Mutating a nanobody against L-ectoine synthase

The target is L-ectoine synthase from Pseudomonas, the enzyme that completes the synthesis of the protective solute ectoine.

Target sequence: MFVRNKSDIEKTAHFVEWGAGTSHRLLTEKDGMGYTVCHTVVRAGTESLLHYRNHLEACYCIAGEGEIEDMEGNVYPIRPGDIYVLDQHDRHYLRGGKDQDLILVSVFNPPLKGDERHNLNDASGSAY

Starting nanobody: EVQLVESGGGLVQAGGSLRLSCVASGITIDDSSMAWYRQPPGNERDWVATIGHRLIRYADSVKGRFTVSRDNAKNTLYLQMNSLEPEDTATYYCWDDFNRIWGQGTLVTVSS

Backbone model:
């Protein structure tokens, strides 16, 4: 049993930042849980095209607002209390809100190693 | 290799205009989500504008003054900056979200 805070990982490789947001990977493969849990920020006014080929993902919105769009042009608003699920490794657009960041709890299975700087489709772009 | 190269920065008086360019090479930008960011001296990098698949958005501080656009034939992202203020002084970076790369930046200095 352990407790971990977001601040505990902010100076480690498990904190990843890109132009459109941040990812705090709070549980990773080495924790042995079979999944990863992240605190994810999608900044207001941003859009990313995402495709997690090796992991299923579910994201629960805890604050703010945004939207998700599939490759068929269907757009789904996301607000606190919503979960969206990428159960087919779905390629998708993810957008922060007009005026508010979209704040998510993101869950992956199988887990991430935690330091992924994914190539073209990773949420990780750069460090400060 | 994939590169983004910004240009068009310089010194301009308050109230003036500049047009920044970001030329992409090694990729096409036509369906990419592209953005402009700026880093004022001694500060963090701030979001300025996004041009994406289904949206064009601006930070509140630049709405009505800045316009983001792209020319797919020239593989180039633009930022038209009008009514410049001293607070707009920064290094401006373009960002390609699909390829997760930054340009090297172009300095804009707005004198009062």
């Amino acid at each position: 049993m352990f407790v971990r805070n977001k601040s505990d990982i902010e100076k480690t490789a498990h904190f990843v930042e890109w132009g459109a947001g941040t990812s705090h990977r709070l549980l990773t493969e080495k924790d042995g849980m079979g999944y990863t849990v992240c605190h994810t920020v999608v900044r207001a006014g941003t859009e990313s095209l995402l495709h997690y080929r090796n992991h299923l993902e579910a994201c629960y919105c805890i604050a703010g607002e945004g939207e998700i769009e599939d490759m068929e042009g269907n757009v789904y608003p996301i607000r606190p209390g919503d979960i969206y699920v990428l159960d087919q490794h779905d390629r998708h657009y993810l957008r922060g809100g007009k005026d508010q960041d979209l704040i998510l709890v993101s869950v992956f299975n199988p887990p991430l190693k935690g330091d992924e700087r994914h190539n073209l489709n990773d949420a990780s772009g750069s460090a400060y | 290799e994939v590169q983004l190269v910004e240009s068009g920065g310089g010194l301009v008086q308050a109230g003036g205009s500049l047009r920044l360019s970001c030329v992409a090479s090694g990729i096409t930008i036509d369906d990419s989500s592209m953005a402009w960011y700026r880093q004022p001296p001694g500060n963090e990098r701030d979001w300025v504008a996004t041009i994406g698949h289904r949206l064009i958005r601006y930070a509140d501080s630049v709405k009505g003054r800045f316009t983001v656009s792209r020319d797919n034939a020239k593989n180039t992202l633009y930022l038209q900056m009008n009514s410049l203020e001293p607070e707009d002084t920064a290094t401006y970076y373009c960002w390609d979200d699909f390829n997760r790369i930054w340009g090297q930046g172009t300095l804009v200095t707005v004198s009062s």

The site on the target combines strand residues, including T46 to L49, E67, E69, Y93 and R95, with loops around G19, G45 and L120. The nanobody meets it with all three CDR loops and some framework. Numbering is sequential along each chain, not by an antibody scheme.

All structures are computed, and every verdict on binding comes from a prediction rather than a measurement. Each mutant is made from, and compared with, the best nanobody so far, called the incumbent.

1. S33K+F98G is predicted to weaken binding greatly. Binder S33 hydrogen-bonds to target E47 and binder F98 rests on target L49, but the mutant has no reliable pose. Lysine may be too long, or glycine may leave a gap; the pair cannot tell us which.

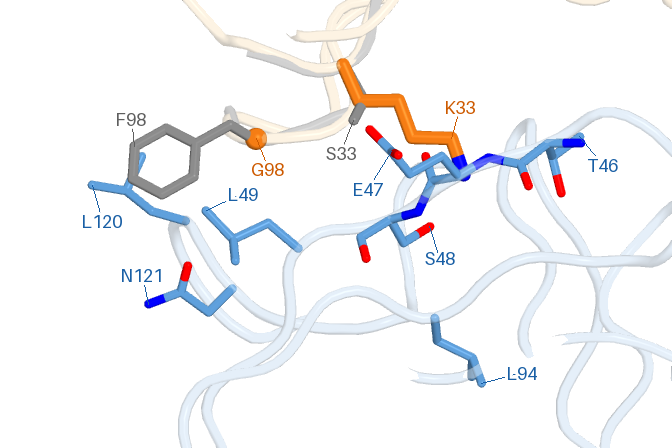
S33K+F98G laid onto the incumbent's pose near target E47 and L49, with old side chains gray, new ones orange and target residues blue. These views use one predicted model apiece and draw its polar contacts as dashes; some don't hold up in repeat predictions, and the text doesn't count them.

2. With D97H, predicted affinity falls steeply. The CDR3 aspartate hydrogen-bonds to target S48, and with histidine no dependable complex emerges. A ring may be too bulky so close to the strand.

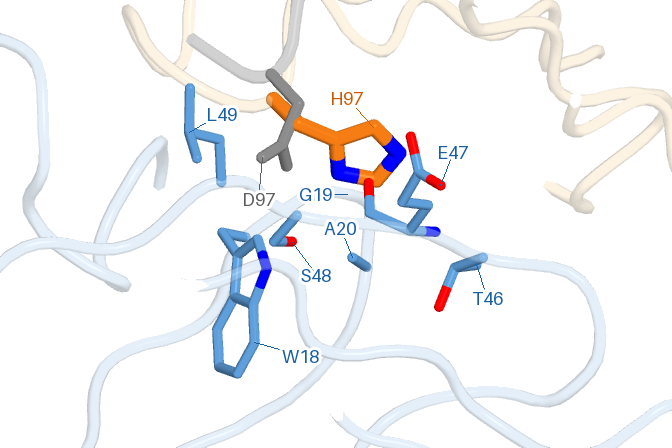
D97H overlaid on the incumbent's pose, with target E47, S48 and L49.

3. S33N is expected to hurt badly. The CDR1 serine's hydroxyl bonds to target E47. Asparagine can also donate hydrogen bonds, yet docking becomes uncertain, which suggests that size and geometry matter here.

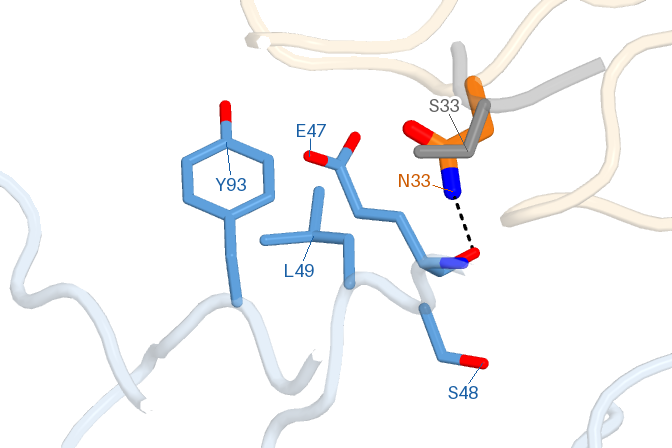
S33N with target E47, S48, L49 and Y93.

4. For D31S, predicted affinity falls sharply, and the model cannot place the binder reliably. The CDR1 aspartate only grazes target Y93, so its contacts do not explain the loss.

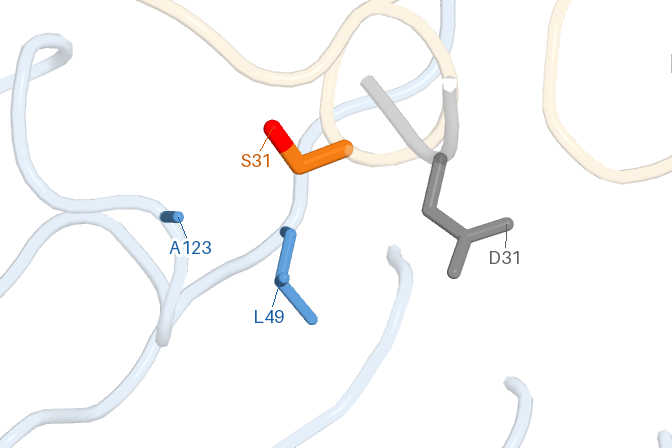
D31S with target L49 and A123.

5. G52F+D97E is predicted to weaken binding severely, leaving no settled pose. Binder G52 brushes target E47, and binder D97 bonds to target S48. Both replacements are larger, so crowding at either position is plausible.

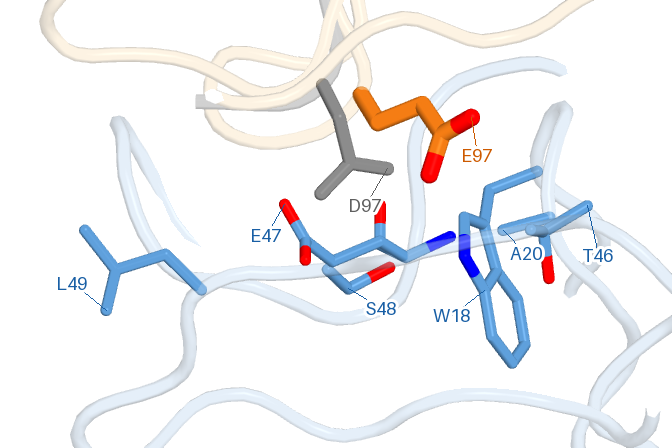
D97E overlaid on the incumbent's pose, with target T46 to L49.

6. With H53R+R57G, predicted affinity rises, and this mutant becomes the incumbent. In CDR2, R53 turns histidine's hydrogen bond with target E69 into a salt bridge, keeping the backbone bond to target E47 and the contact with Y93, though it lies near the target's positive R95. Binder G57 gives up most of arginine's contact with target G45.

Elsewhere, binder R54 trades packing against target E69 for a salt bridge with E67, and binder W47 gains contact with target G19 and T46. Binder Y37 and T50 lose their bonds to the target backbone. Better charge pairing is a likely benefit, but neither mutation is tested alone.

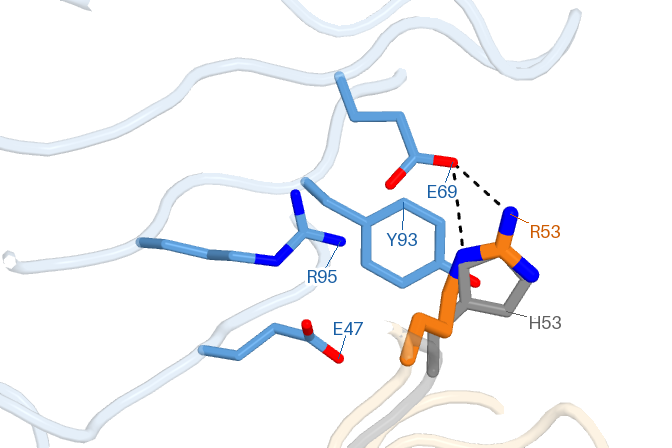
H53R with target E47, E69, Y93 and R95.

7. S33A+F98V is expected to hurt. Binder A33 still touches target E47 but cannot hydrogen-bond to it, and binder V98 only skims target L49, which phenylalanine covered. Binder R100 picks up target H118, evidently too little to compensate. Either mutation could be responsible.

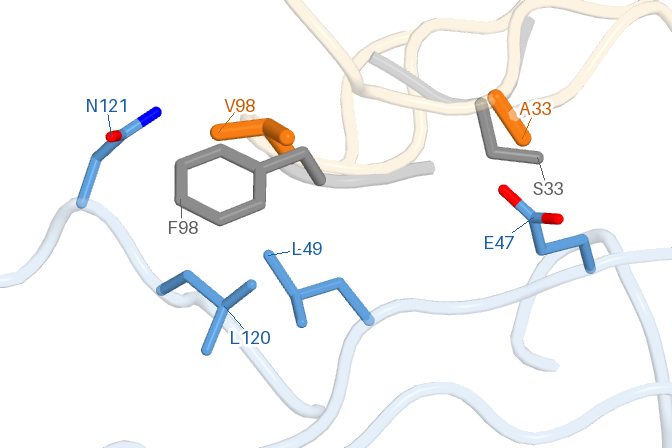
S33A+F98V, with the old binder laid onto the new pose, near target E47, L49, L120 and N121.

8. T50L brings a large fall in predicted affinity, and the pose becomes unreliable. The CDR2 threonine lightly touches target G45, T46 and E47. Light contact need not mean spare room, and leucine may not fit.

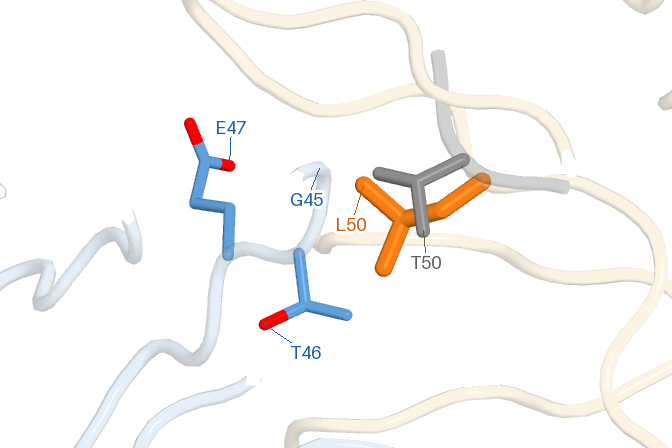
T50L with target G45, T46 and E47.

9. T50R+L55M is predicted to weaken binding heavily, with no credible complex. Binder L55 nestles against target G45, T46 and R95. Arginine at 50 may crowd the strand, as leucine might have, but losing L55's branched shape could also contribute.

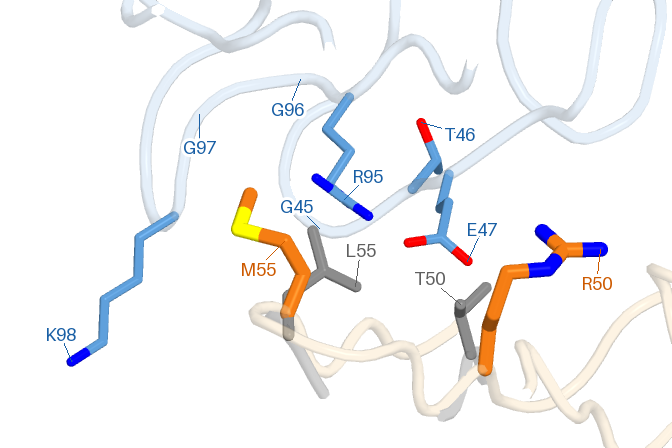
T50R+L55M with target G45, T46, E47 and R95.

10. Under R54A+F98V, predicted affinity falls a long way and docking is unresolved. Alanine cannot reproduce binder R54's salt bridge to target E67 or its packing against V75 and R95. F98V still allowed a pose in mutant 7, so suspicion falls mainly on R54A.

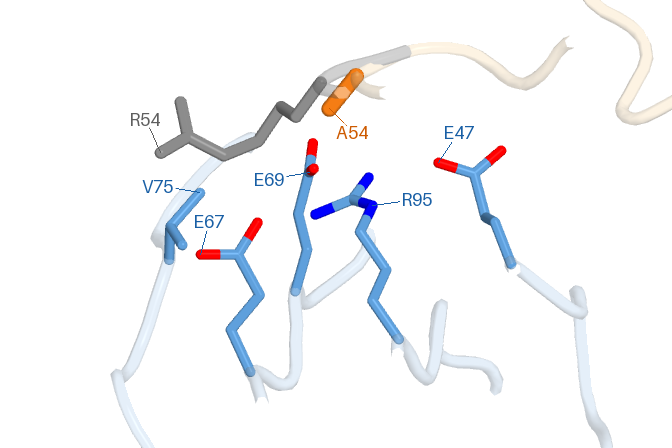
R54A with target E67, E69, V75 and R95.

11. R54K is expected to hurt greatly. Lysine keeps the positive charge, yet the binder finds no stable placement. Arginine's reach and flat guanidinium group probably matter for pairing with target E67 while lying against V75 and R95.

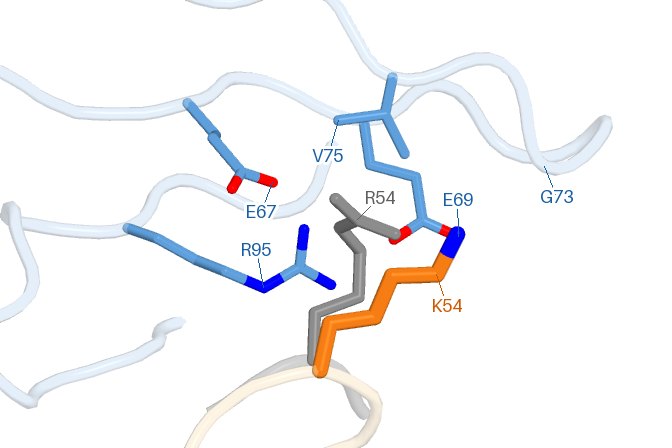
R54K with target E67, E69, V75 and R95.

12. R53E sends predicted affinity far down, and no trustworthy pose remains. Where arginine paired with target E69, glutamate would likely be repelled, and the target's nearby R95 apparently offers no rescue.

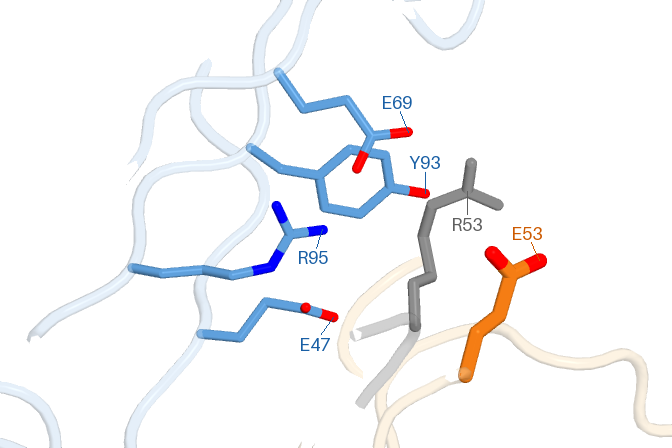
R53E overlaid on the incumbent's pose, with target E47, E69, Y93 and R95.

13. G52L+N99H is predicted to weaken binding drastically, leaving the complex ill-defined. Binder G52 and N99 make only glancing contact with target E47 and A123, respectively. Position 52 may have no room for a side chain, but both of its replacements came with a second mutation.

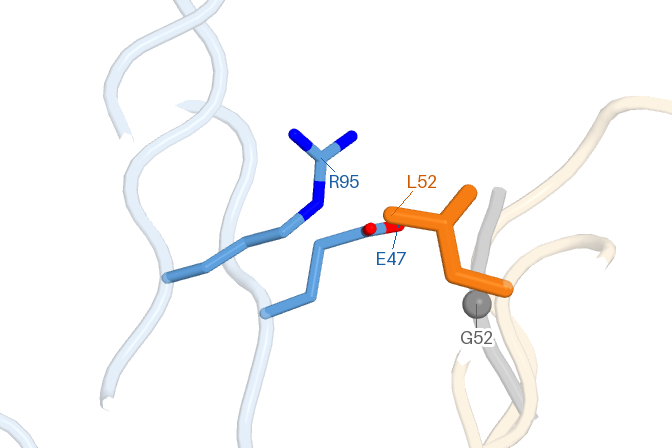
G52L overlaid on the incumbent's pose, with target E47 and R95.

14. L55N+D97V is expected to hurt severely, and the pose is again in doubt. Asparagine puts a polar group where binder L55 lay against target G45, T46 and R95. Valine puts a nonpolar one where binder D97 touched target S48 and bonded to the L49 backbone. Either mismatch might suffice.

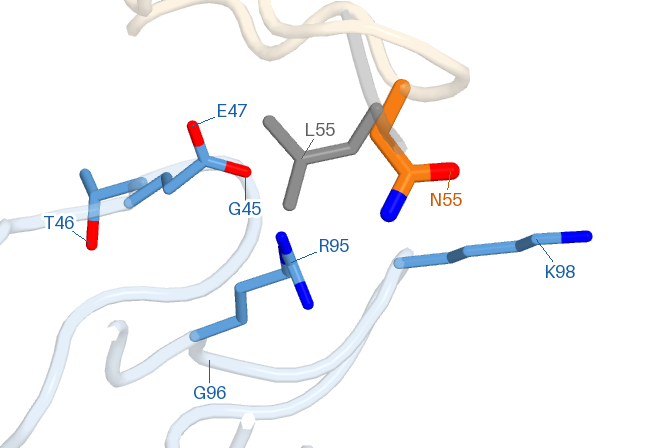
L55N overlaid on the incumbent's pose, with target G45, T46 and R95.

15. F98N is predicted to strengthen binding and joins the incumbent. The CDR3 phenylalanine leaned on target L49, whereas asparagine hydrogen-bonds to target Y93. This single mutation suggests that a well-placed polar bond is worth more here than hydrophobic bulk; glycine and valine could offer no such side-chain bond.

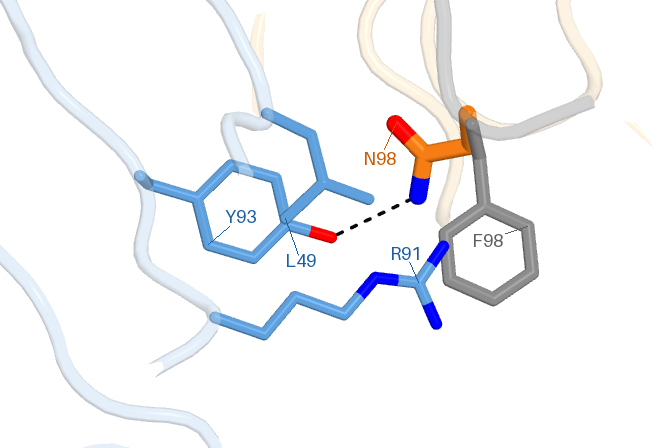
F98N with target L49, R91 and Y93.

16. With W95L, predicted affinity falls dramatically and docking turns unreliable. Binder W95 has no persistent target contact in the incumbent, so contacts give no explanation. The tryptophan may support the shape of CDR3.

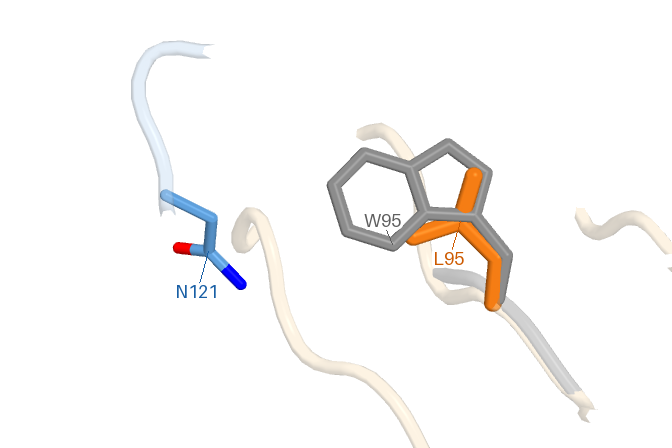
W95L overlaid on the incumbent's pose, with target N121.

17. R54S is predicted to weaken binding greatly, with no convincing complex. Serine is presumably too short to reach target E67 or cover V75 and R95, which fits the results for alanine and lysine.

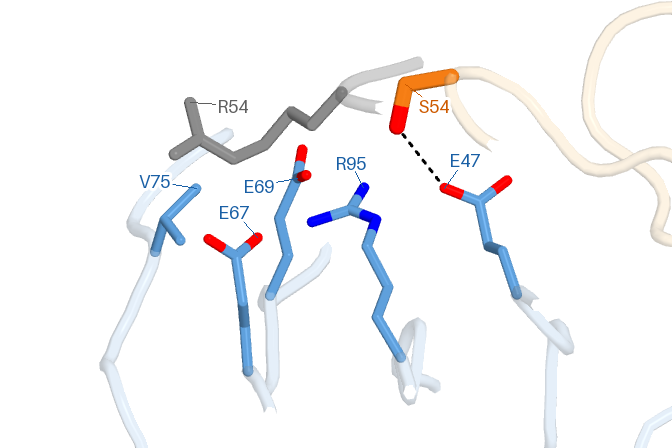
R54S with target E67, E69, V75 and R95.

18. D97S+R100K is expected to help, and both mutations are carried forward. Both CDR3 positions keep their hydrogen bonds to the backbone of target L49, while 97 sheds contact with target S48 and 100 with L120 and N121. Binder D46 gains a salt bridge to target R43 and binder W95 settles against target L120, though binder R53 loses packing against E47. The smaller side chains may let the nanobody reseat, but neither earns the credit alone.

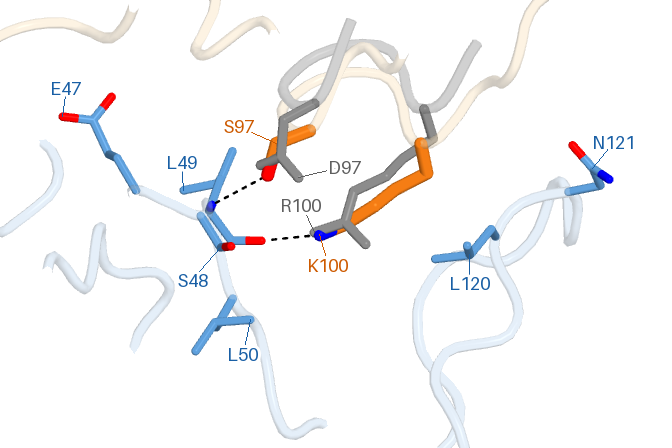
D97S+R100K with target S48, L49, L120 and N121.

19. With R53Y+R54H, predicted affinity falls steeply, and no firm pose is found. The binder's arginines formed salt bridges with target E69 and E67, which tyrosine and a mostly neutral histidine are unlikely to replace.

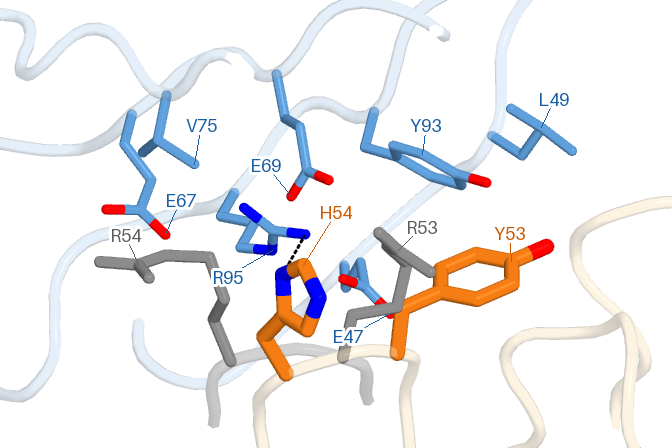
R53Y+R54H with target E67, E69, V75, Y93 and R95.

The best design is mutant 18, carrying H53R+R57G+D97S+F98N+R100K. Its interface is modelled with confidence, and its predicted affinity is far above that of the start.

Final nanobody: EVQLVESGGGLVQAGGSLRLSCVASGITIDDSSMAWYRQPPGNERDWVATIGRRLIGYADSVKGRFTVSRDNAKNTLYLQMNSLEPEDTATYYCWDSNNKIWGQGTLVTVSS

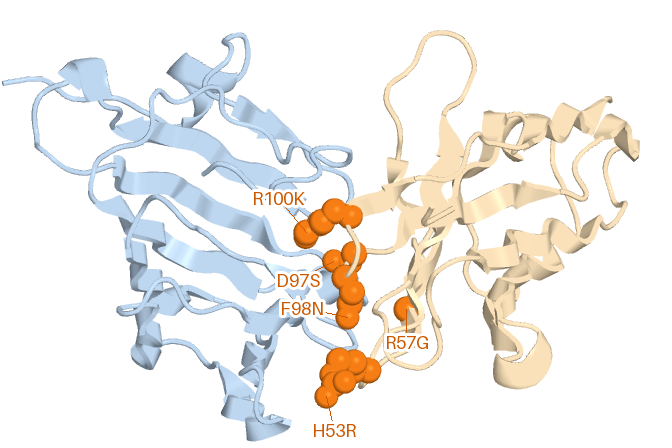
The final complex, with the target pale blue, the binder pale orange and side chains that differ from the start as orange spheres.

Against this target, the predictions favor arginines at binder positions 53 and 54, paired with target E69 and E67. Even lysine is a poor substitute at 54. Along the target strand from G45 to L49, they favor small polar residues: serine at binder 33 bonding to E47, threonine at 50 against T46, and serine at 97 bonding, like K100, to the L49 backbone. Binder 98 does best as an asparagine reaching target Y93.

Around these bonds, the favored design keeps binder L55 against target G45, T46 and R95, binder W47 against target G19 and R43 to T46, and binder W95 and W102 against target L120, with binder D46 pairing with target R43.

The predictions argue against larger side chains at binder 33, 50 and 97, and less certainly at 52, and against a negative charge at 53. They also favor keeping binder D31 and W95, whose replacement is expected to be costly even when they hardly meet the target.